Biochemist: The target is a DUF3606 domain-containing protein, possibly just one domain of it: MADDKTKSGGRDRELIDVNQDYELRDWAKKFGVSPEELKKAVAAVGNSAKNVEAHLKGGGGGASGRSS

The starting design is an 83-residue minibinder: SLARMRMMAKLRKMDRDYADLQESMKEGFANDAASLYNEYKSTGMSEGEYRRKLARMTAHFLAKMAKRKAEHEQGKRDVRAAH

Folding the sequences together gives this model.
Amino acid sequence: MADDKTKSGGRDRELIDVNQDYELRDWAKKFGVSPEELKKAVAAVGNSAKNVEAHLKGGGGGASGRSS
Amino acid sequence: SLARMRMMAKLRKMDRDYADLQESMKEGFANDAASLYNEYKSTGMSEGEYRRKLARMTAHFLAKMAKRKAEHEQGKRDVRAAH
Repeated sequence: MADDKTKSGGRDRELIDVNQDYELRDWAKKFGVSPEELKKAVAAVGNSAKNVEAHLKGGGGGASGRSS
Repeated sequence: SLARMRMMAKLRKMDRDYADLQESMKEGFANDAASLYNEYKSTGMSEGEYRRKLARMTAHFLAKMAKRKAEHEQGKRDVRAAH
């Protein structure tokens, strides 16, 4: 039970350091949001890049229009 | 052909987007380096600690830039292969 081969794909435990402006700019561009929005997401769900991405895509993104 | 024209437009957009990201990250790194220097001047951080933090931050920044460059070049190869 030591290894889970299915979870080690491209989803590393990358952490967003909100104190590094170049990292904020990199991640914000990657996620299609402003650095300010990225900081808010990190405050809401922590600094895991995967959790932040899920938050921004899944429903935390009230600023970007969603319609059905 | 229209397919080739669409491919070339996509490649040009990818290059513009990458250049914008490069510029933005370099500006962010300059801000971070300045902030670290100000912290060093205004706190009890030793010169040795300052130099170690700066070296680590610089190495991490360069590694990220290299990774983004490689991803950009691979993305363009993928676009060309799909043509």

Where do they meet?

Structural biologist: Every structure and outcome here is a prediction, with no binding measurement behind it. The site is mostly helical, centered on the target's Asp21, Tyr22, Glu23, Arg25 and Asp26. From the binder's first helix, Met25 lies against Asp26, Glu27 pairs with Arg25, and Phe29 touches Tyr22. From its second helix, His60, Phe61 and Lys64 gather around that same tyrosine.

Biochemist: Call the best design so far the template. What does swapping lysine 64 to tyrosine do?

Structural biologist: The modelled interface improves greatly, and this variant becomes the template. Lysine rests against the target's Tyr22 and Glu23. Tyrosine keeps those contacts, extends to Asp26, and hydrogen-bonds to Asp26 and Trp27. The binder's His60 loses some packing, but a rigid ring tipped with a hydroxyl seems well suited to this partly aromatic, partly acidic patch.

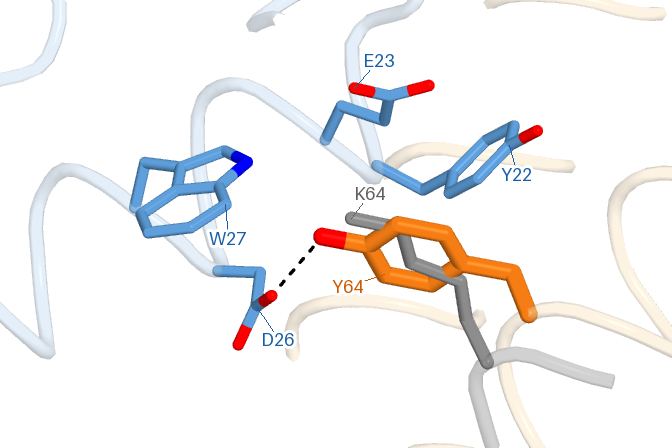
Lysine 64 to tyrosine, with the old side chain gray, the new one orange, and target Tyr22, Glu23, Asp26 and Trp27 blue. The close-ups each come from a single predicted structure, whose polar contacts are dashed; only those that persist from model to model count as bonds in the text.

Biochemist: What about methionine 25 to valine with glutamate 27 to glutamine?

Structural biologist: That pair is predicted to be strongly deleterious. In the template, Met25 touches the target's Tyr22 and Asp26, while Glu27 forms a salt bridge with its Arg25. The variant cannot be placed reliably. Valine's shorter reach or glutamine's lack of charge could be responsible.

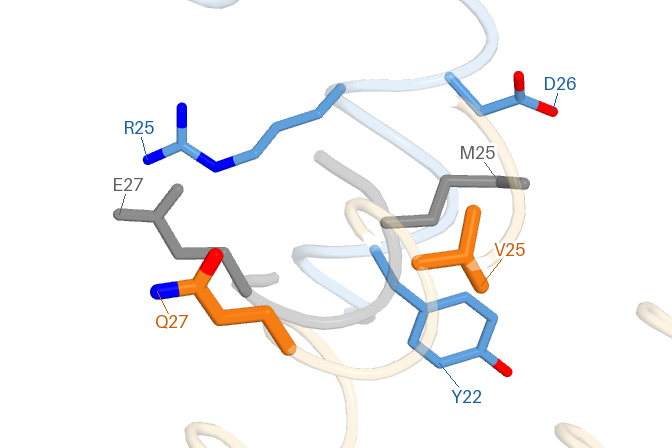
Methionine 25 to valine and glutamate 27 to glutamine, beside target Tyr22, Arg25 and Asp26.

Biochemist: And tyrosine 64 to glycine?

Structural biologist: By the model, this variant is far less likely to bind, and no dependable complex emerges. Glycine has neither the ring that lies against the target nor the hydroxyl that reaches its Asp26 and Trp27. It may also loosen the second helix.

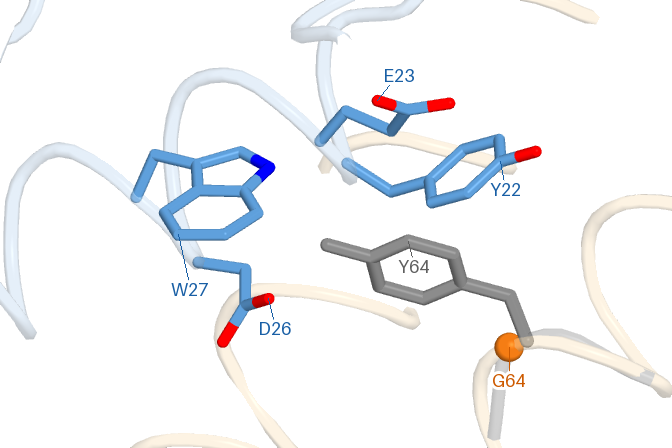
Tyrosine 64 to glycine, laid onto the template's pose near target Tyr22, Glu23, Asp26 and Trp27.

Biochemist: How does methionine 25 to lysine fare with phenylalanine 61 to asparagine?

Structural biologist: It is computed to be highly unfavorable, leaving the binder's placement uncertain. Both original side chains offer nonpolar surface to the target's Tyr22, one from each helix. Charged or polar replacements probably cover that ring poorly, though their effects cannot be separated here.

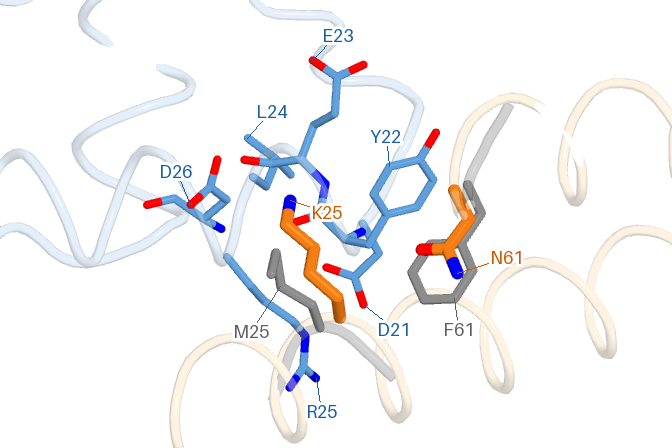
Methionine 25 to lysine and phenylalanine 61 to asparagine, overlaid on the template's pose beside target Asp21 through Asp26.

Biochemist: Take methionine 57 to glycine with histidine 60 to methionine.

Structural biologist: Together they are predicted to be beneficial, and both enter the template. On the second helix, Met57 only grazes the target's Gln20, and glycine makes no lasting contact. His60 hydrogen-bonds to the target's Tyr22, which methionine merely brushes. The binder's Asp32 also loses a hydrogen bond to the backbone of Tyr22 and sits near the target's like-charged Asp21. These contacts do not explain the gain.

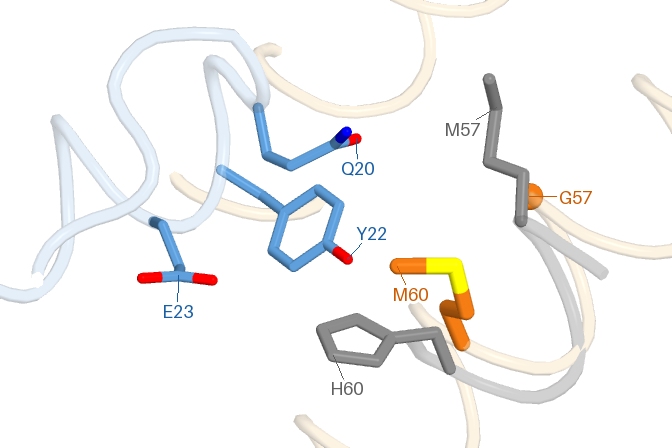
Methionine 57 to glycine and histidine 60 to methionine, with target Gln20, Tyr22 and Glu23.

Biochemist: What happens with methionine 25 to phenylalanine and asparagine 31 to lysine?

Structural biologist: The modelled interface deteriorates sharply, with no trustworthy arrangement left to inspect. A stiff ring may not fit where Met25 meets the target's Tyr22 and Asp26. Lysine might seem a natural partner for the target's Asp21, but may be too long to reproduce Asn31's hydrogen bond to it.

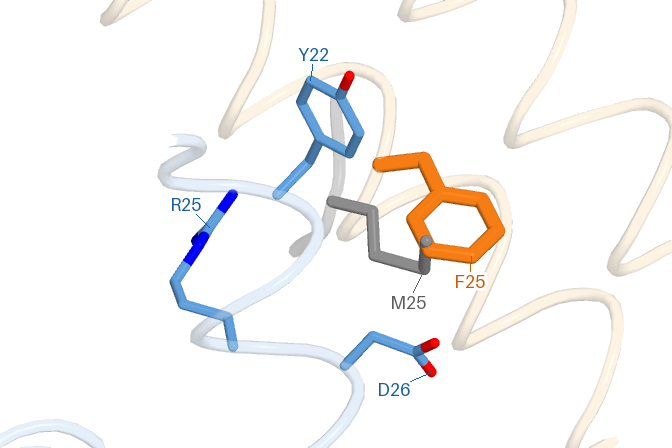
Methionine 25 to phenylalanine, near target Tyr22, Arg25 and Asp26.

Biochemist: And methionine 25 to tryptophan with glycine 28 to methionine?

Structural biologist: This variant is much less likely to bind, by the model, and its position is unresolved. Gly28, on the first helix, lightly touches the target's Asp21, Tyr22 and Arg25. Adding bulk both there and at position 25 plausibly holds the helix away from the target.

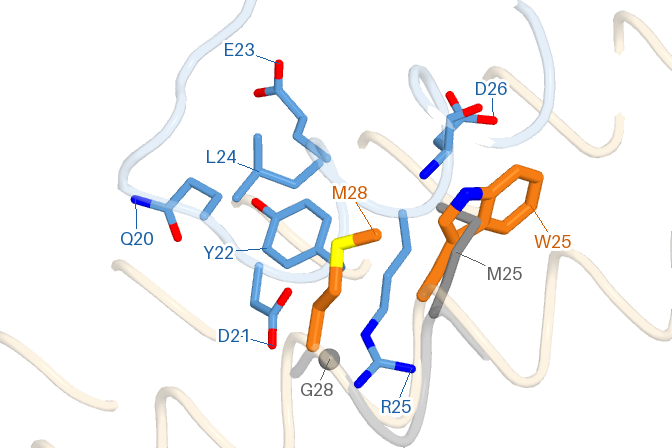
Methionine 25 to tryptophan and glycine 28 to methionine, laid onto the template's pose beside target Gln20 through Asp26.

Biochemist: How about tyrosine 64 to arginine with alanine 82 to glutamine?

Structural biologist: The combination is computed to be very unfavorable and yields no reliable complex. Ala82, near the binder's end, has no stable target contact, so suspicion falls on position 64. Arginine's charge complements the target's Glu23 and Asp26, but presumably cannot replace the ring's fit.

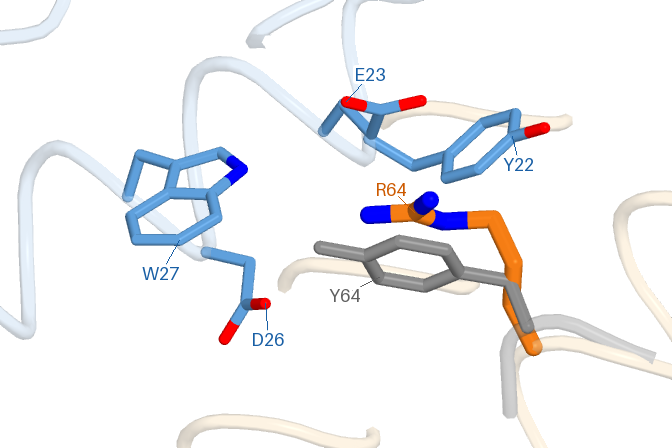
Tyrosine 64 to arginine, overlaid on the template's pose with target Tyr22, Glu23, Asp26 and Trp27.

Biochemist: What of phenylalanine 29 to methionine with tyrosine 64 to lysine?

Structural biologist: The modelled interface deteriorates. Methionine touches the target's Tyr22, as Phe29 does. Lysine also touches Tyr22 and forms a salt bridge with the target's Glu23, but gives up tyrosine's packing and hydrogen bond with Asp26. That loss is a likely cause, although the other swap may contribute.

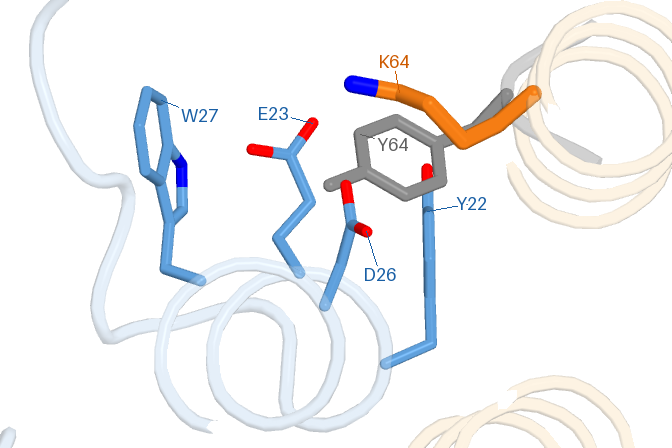
Tyrosine 64 to lysine, beside target Tyr22, Glu23, Asp26 and Trp27.

Biochemist: What does phenylalanine 61 to leucine do alone?

Structural biologist: It is predicted to be strongly deleterious. Both side chains lie against the target's Tyr22, so the contacts do little to explain so large a drop. Perhaps one aromatic ring meets another better than a branched aliphatic group can.

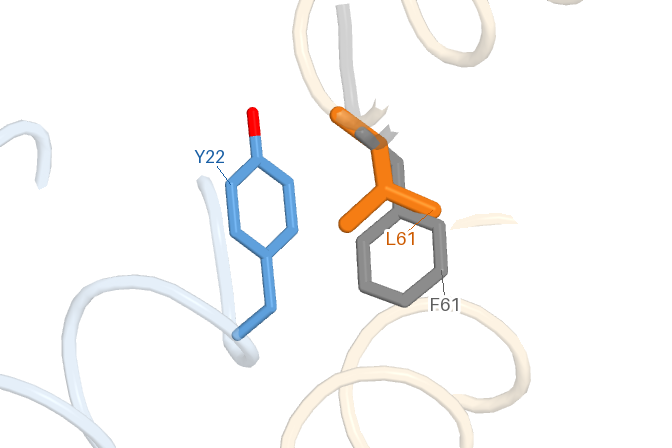
Phenylalanine 61 to leucine, next to target Tyr22.

Biochemist: And methionine 25 to tryptophan by itself?

Structural biologist: Binding becomes far less likely, by the model, and the binder finds no convincing placement. This swap therefore does harm without any change at Gly28. The space beside the target's Tyr22 and Asp26 seems to accept a slender, flexible chain better than a broad indole.

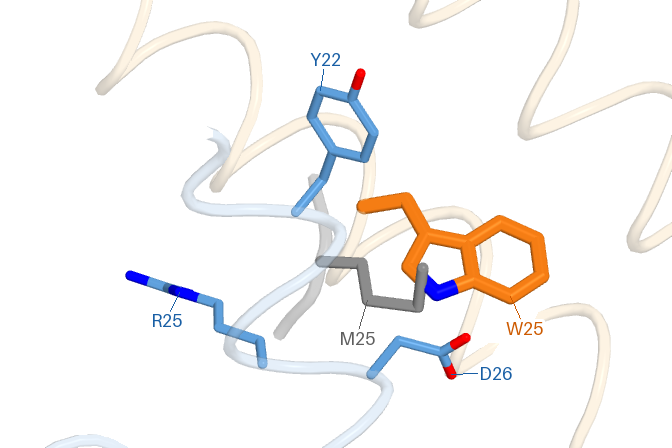
Methionine 25 to tryptophan, with target Tyr22, Arg25 and Asp26.

Biochemist: Consider methionine 25 to tyrosine with aspartate 32 to glutamine.

Structural biologist: That is computed to be highly unfavorable, and the new contacts cannot be trusted. Asp32, on the first helix, nestles against the target's Gln20 and Asp21 and hydrogen-bonds to the latter's backbone. Longer, neutral glutamine could disturb that geometry, while tyrosine could crowd Met25's place.

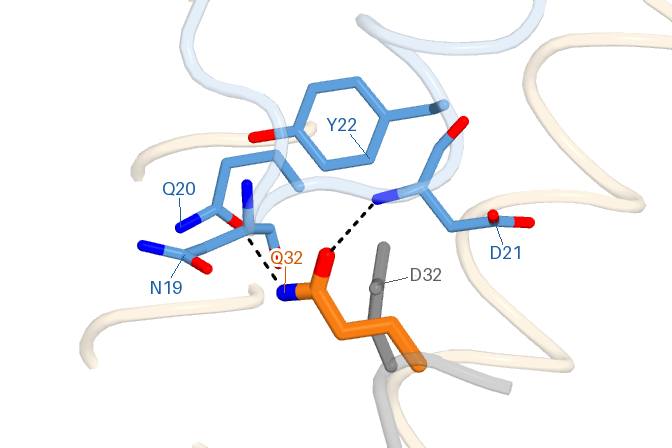
Aspartate 32 to glutamine, near target Asn19, Gln20, Asp21 and Tyr22.

Biochemist: What about methionine 25 to histidine with lysine 67 to arginine?

Structural biologist: The modelled interface deteriorates severely, with no well-defined pose. Lys67, on the second helix, forms a salt bridge with Glu14 in a target loop, and arginine retains the necessary charge. The polar ring replacing Met25 is thus the likelier culprit, though it is not isolated.

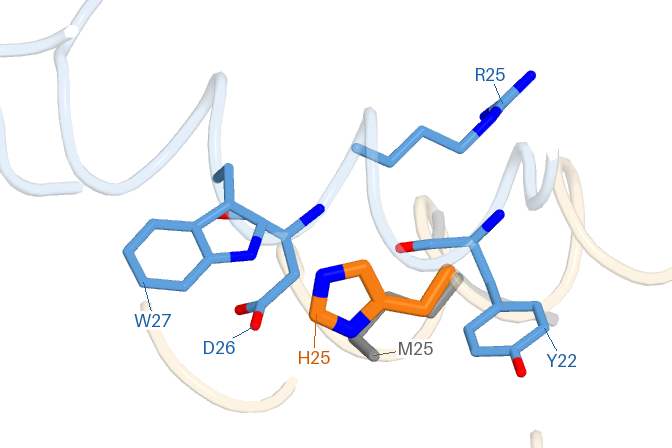
Methionine 25 to histidine, laid onto the template's pose near target Tyr22, Arg25, Asp26 and Trp27.

Biochemist: How does aspartate 32 to leucine fare?

Structural biologist: This swap is predicted to be severely deleterious, and the docking becomes uncertain. Leucine removes a negative charge near the target's Asp21, but its side chain cannot accept a hydrogen bond from that residue's backbone. The polar contact apparently outweighs any repulsion.

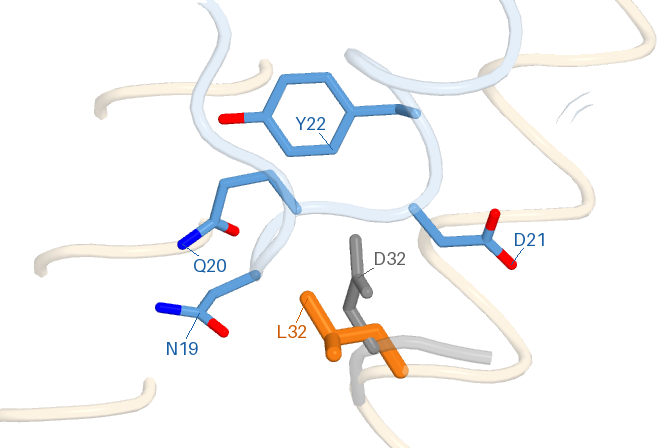
Aspartate 32 to leucine, overlaid on the template's pose beside target Asn19, Gln20, Asp21 and Tyr22.

Biochemist: And phenylalanine 61 to valine?

Structural biologist: It is computed to be unfavorable. Valine still touches the target's Tyr22, again suggesting that the aromatic ring supplies something extra. Elsewhere, the binder's Leu21 reaches the target's Asp26, and Asp32 regains its bond to the backbone of Tyr22. Those adjustments may be why valine costs less than leucine despite being smaller.

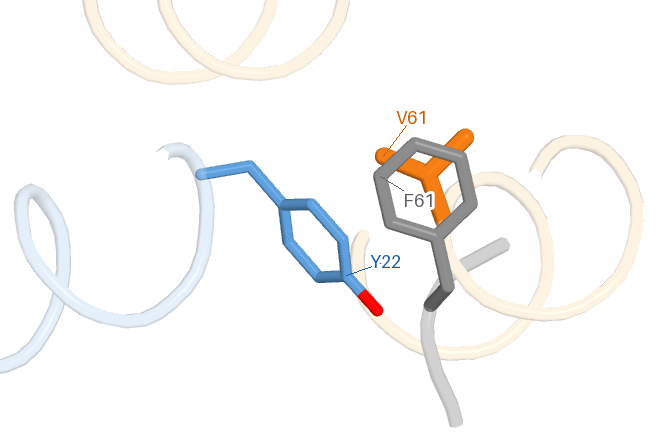
Phenylalanine 61 to valine, next to target Tyr22.

Biochemist: What happens with serine 24 to tyrosine and lysine 67 to leucine?

Structural biologist: The variant is more likely to bind, by the model, and becomes the template. On the first helix, tyrosine keeps position 24's backbone hydrogen bond with the target's Arg25 and trades serine's side-chain bond for packing against that arginine. Leucine gives up the salt bridge to the target's Glu14 and makes no persistent contact. Meanwhile, the binder's Asp32 bonds to the backbone of target Tyr22, and its Glu71 settles against target Arg11. Aromatic rings often pair well with arginine, but neither swap can take sole credit.

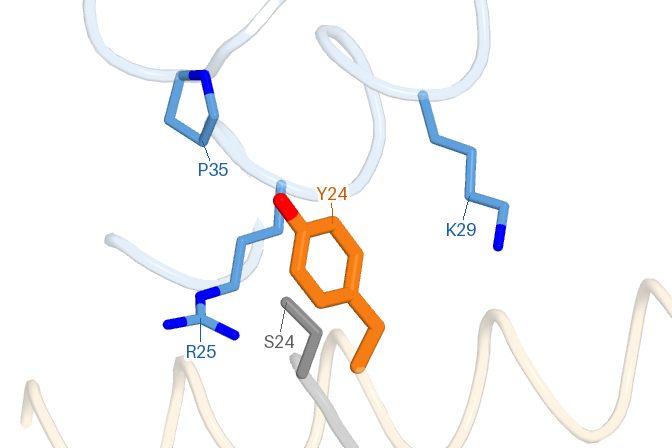
Serine 24 to tyrosine, with target Arg25, Lys29 and Pro35.

Biochemist: How about methionine 25 to leucine with tyrosine 64 to phenylalanine?

Structural biologist: The pair is predicted to be deleterious. Leucine preserves the contact with the target's Asp26 and adds Arg25. Phenylalanine still lies against the target's Tyr22 and Asp26, but loses Glu23 and the hydrogen bonds that Tyr64 now makes to Arg11, Asp26 and Trp27. The binder's Glu71 also loses its salt bridge to Arg11. The missing hydroxyl is a plausible cause, though leucine may share the blame.

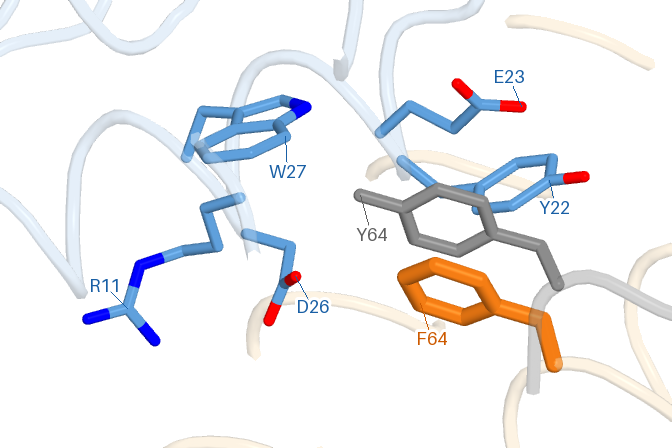
Tyrosine 64 to phenylalanine, among target Arg11, Tyr22, Glu23, Asp26 and Trp27.

Biochemist: And leucine 62 to lysine?

Structural biologist: It is predicted to be about neutral, so the template stays. Neither side chain at this second-helix position holds a contact with the target, which probably explains the tolerance. The binder's Tyr24 picks up a contact with the target's Lys29, without evident benefit.

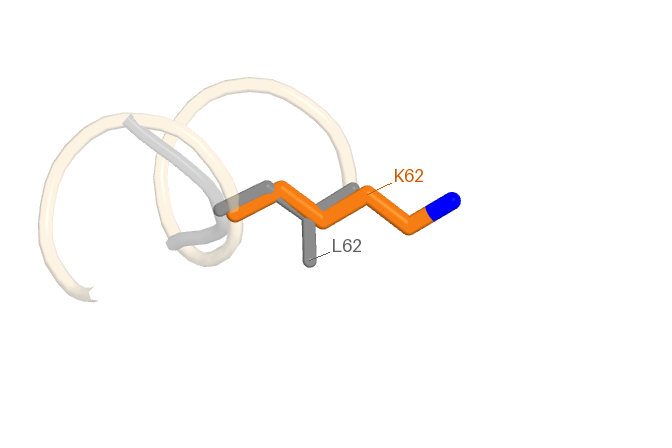
Leucine 62 to lysine, with no target residue close enough to be drawn.

Biochemist: Which design comes out best overall?

Structural biologist: The one carrying Tyr24, Gly57, Met60, Tyr64 and Leu67: SLARMRMMAKLRKMDRDYADLQEYMKEGFANDAASLYNEYKSTGMSEGEYRRKLARGTAMFLAYMALRKAEHEQGKRDVRAAH

Its interface is confidently predicted, and by the model it is far more likely to bind than the starting design.

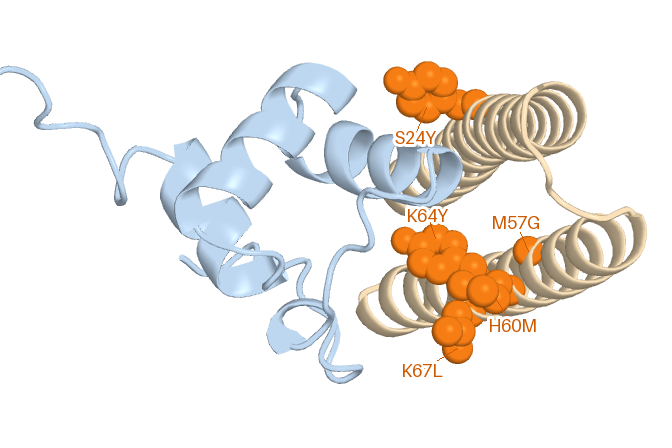
The whole final complex, with the target pale blue, the binder pale orange, and side chains that differ from the start as orange spheres.

Biochemist: So what does this target want from a binder?

Structural biologist: The predictions most clearly favor tyrosine at binder position 64, with its ring against the target's Tyr22, Glu23 and Asp26 and hydrogen bonds to Arg11, Asp26 and Trp27. They favor phenylalanine at 61 beside the target's Tyr22, flexible methionine at 25 against its Asp26, and aspartate at 32 to engage the backbone of its Asp21 and Tyr22.

The binder's Tyr24 and Glu27 at target Arg25, Phe29 at target Tyr22, Asn31 at target Asp21 and the small Gly28 complete the face, though the evidence for each comes only from paired swaps.

The predictions argue against a bulky ring at 25, leucine or valine at 61, leucine at 32, and trading Tyr64 for a positive charge merely because its surroundings are acidic. At this site, they appear to favor close fit and well-placed hydrogen bonds over simple charge matching.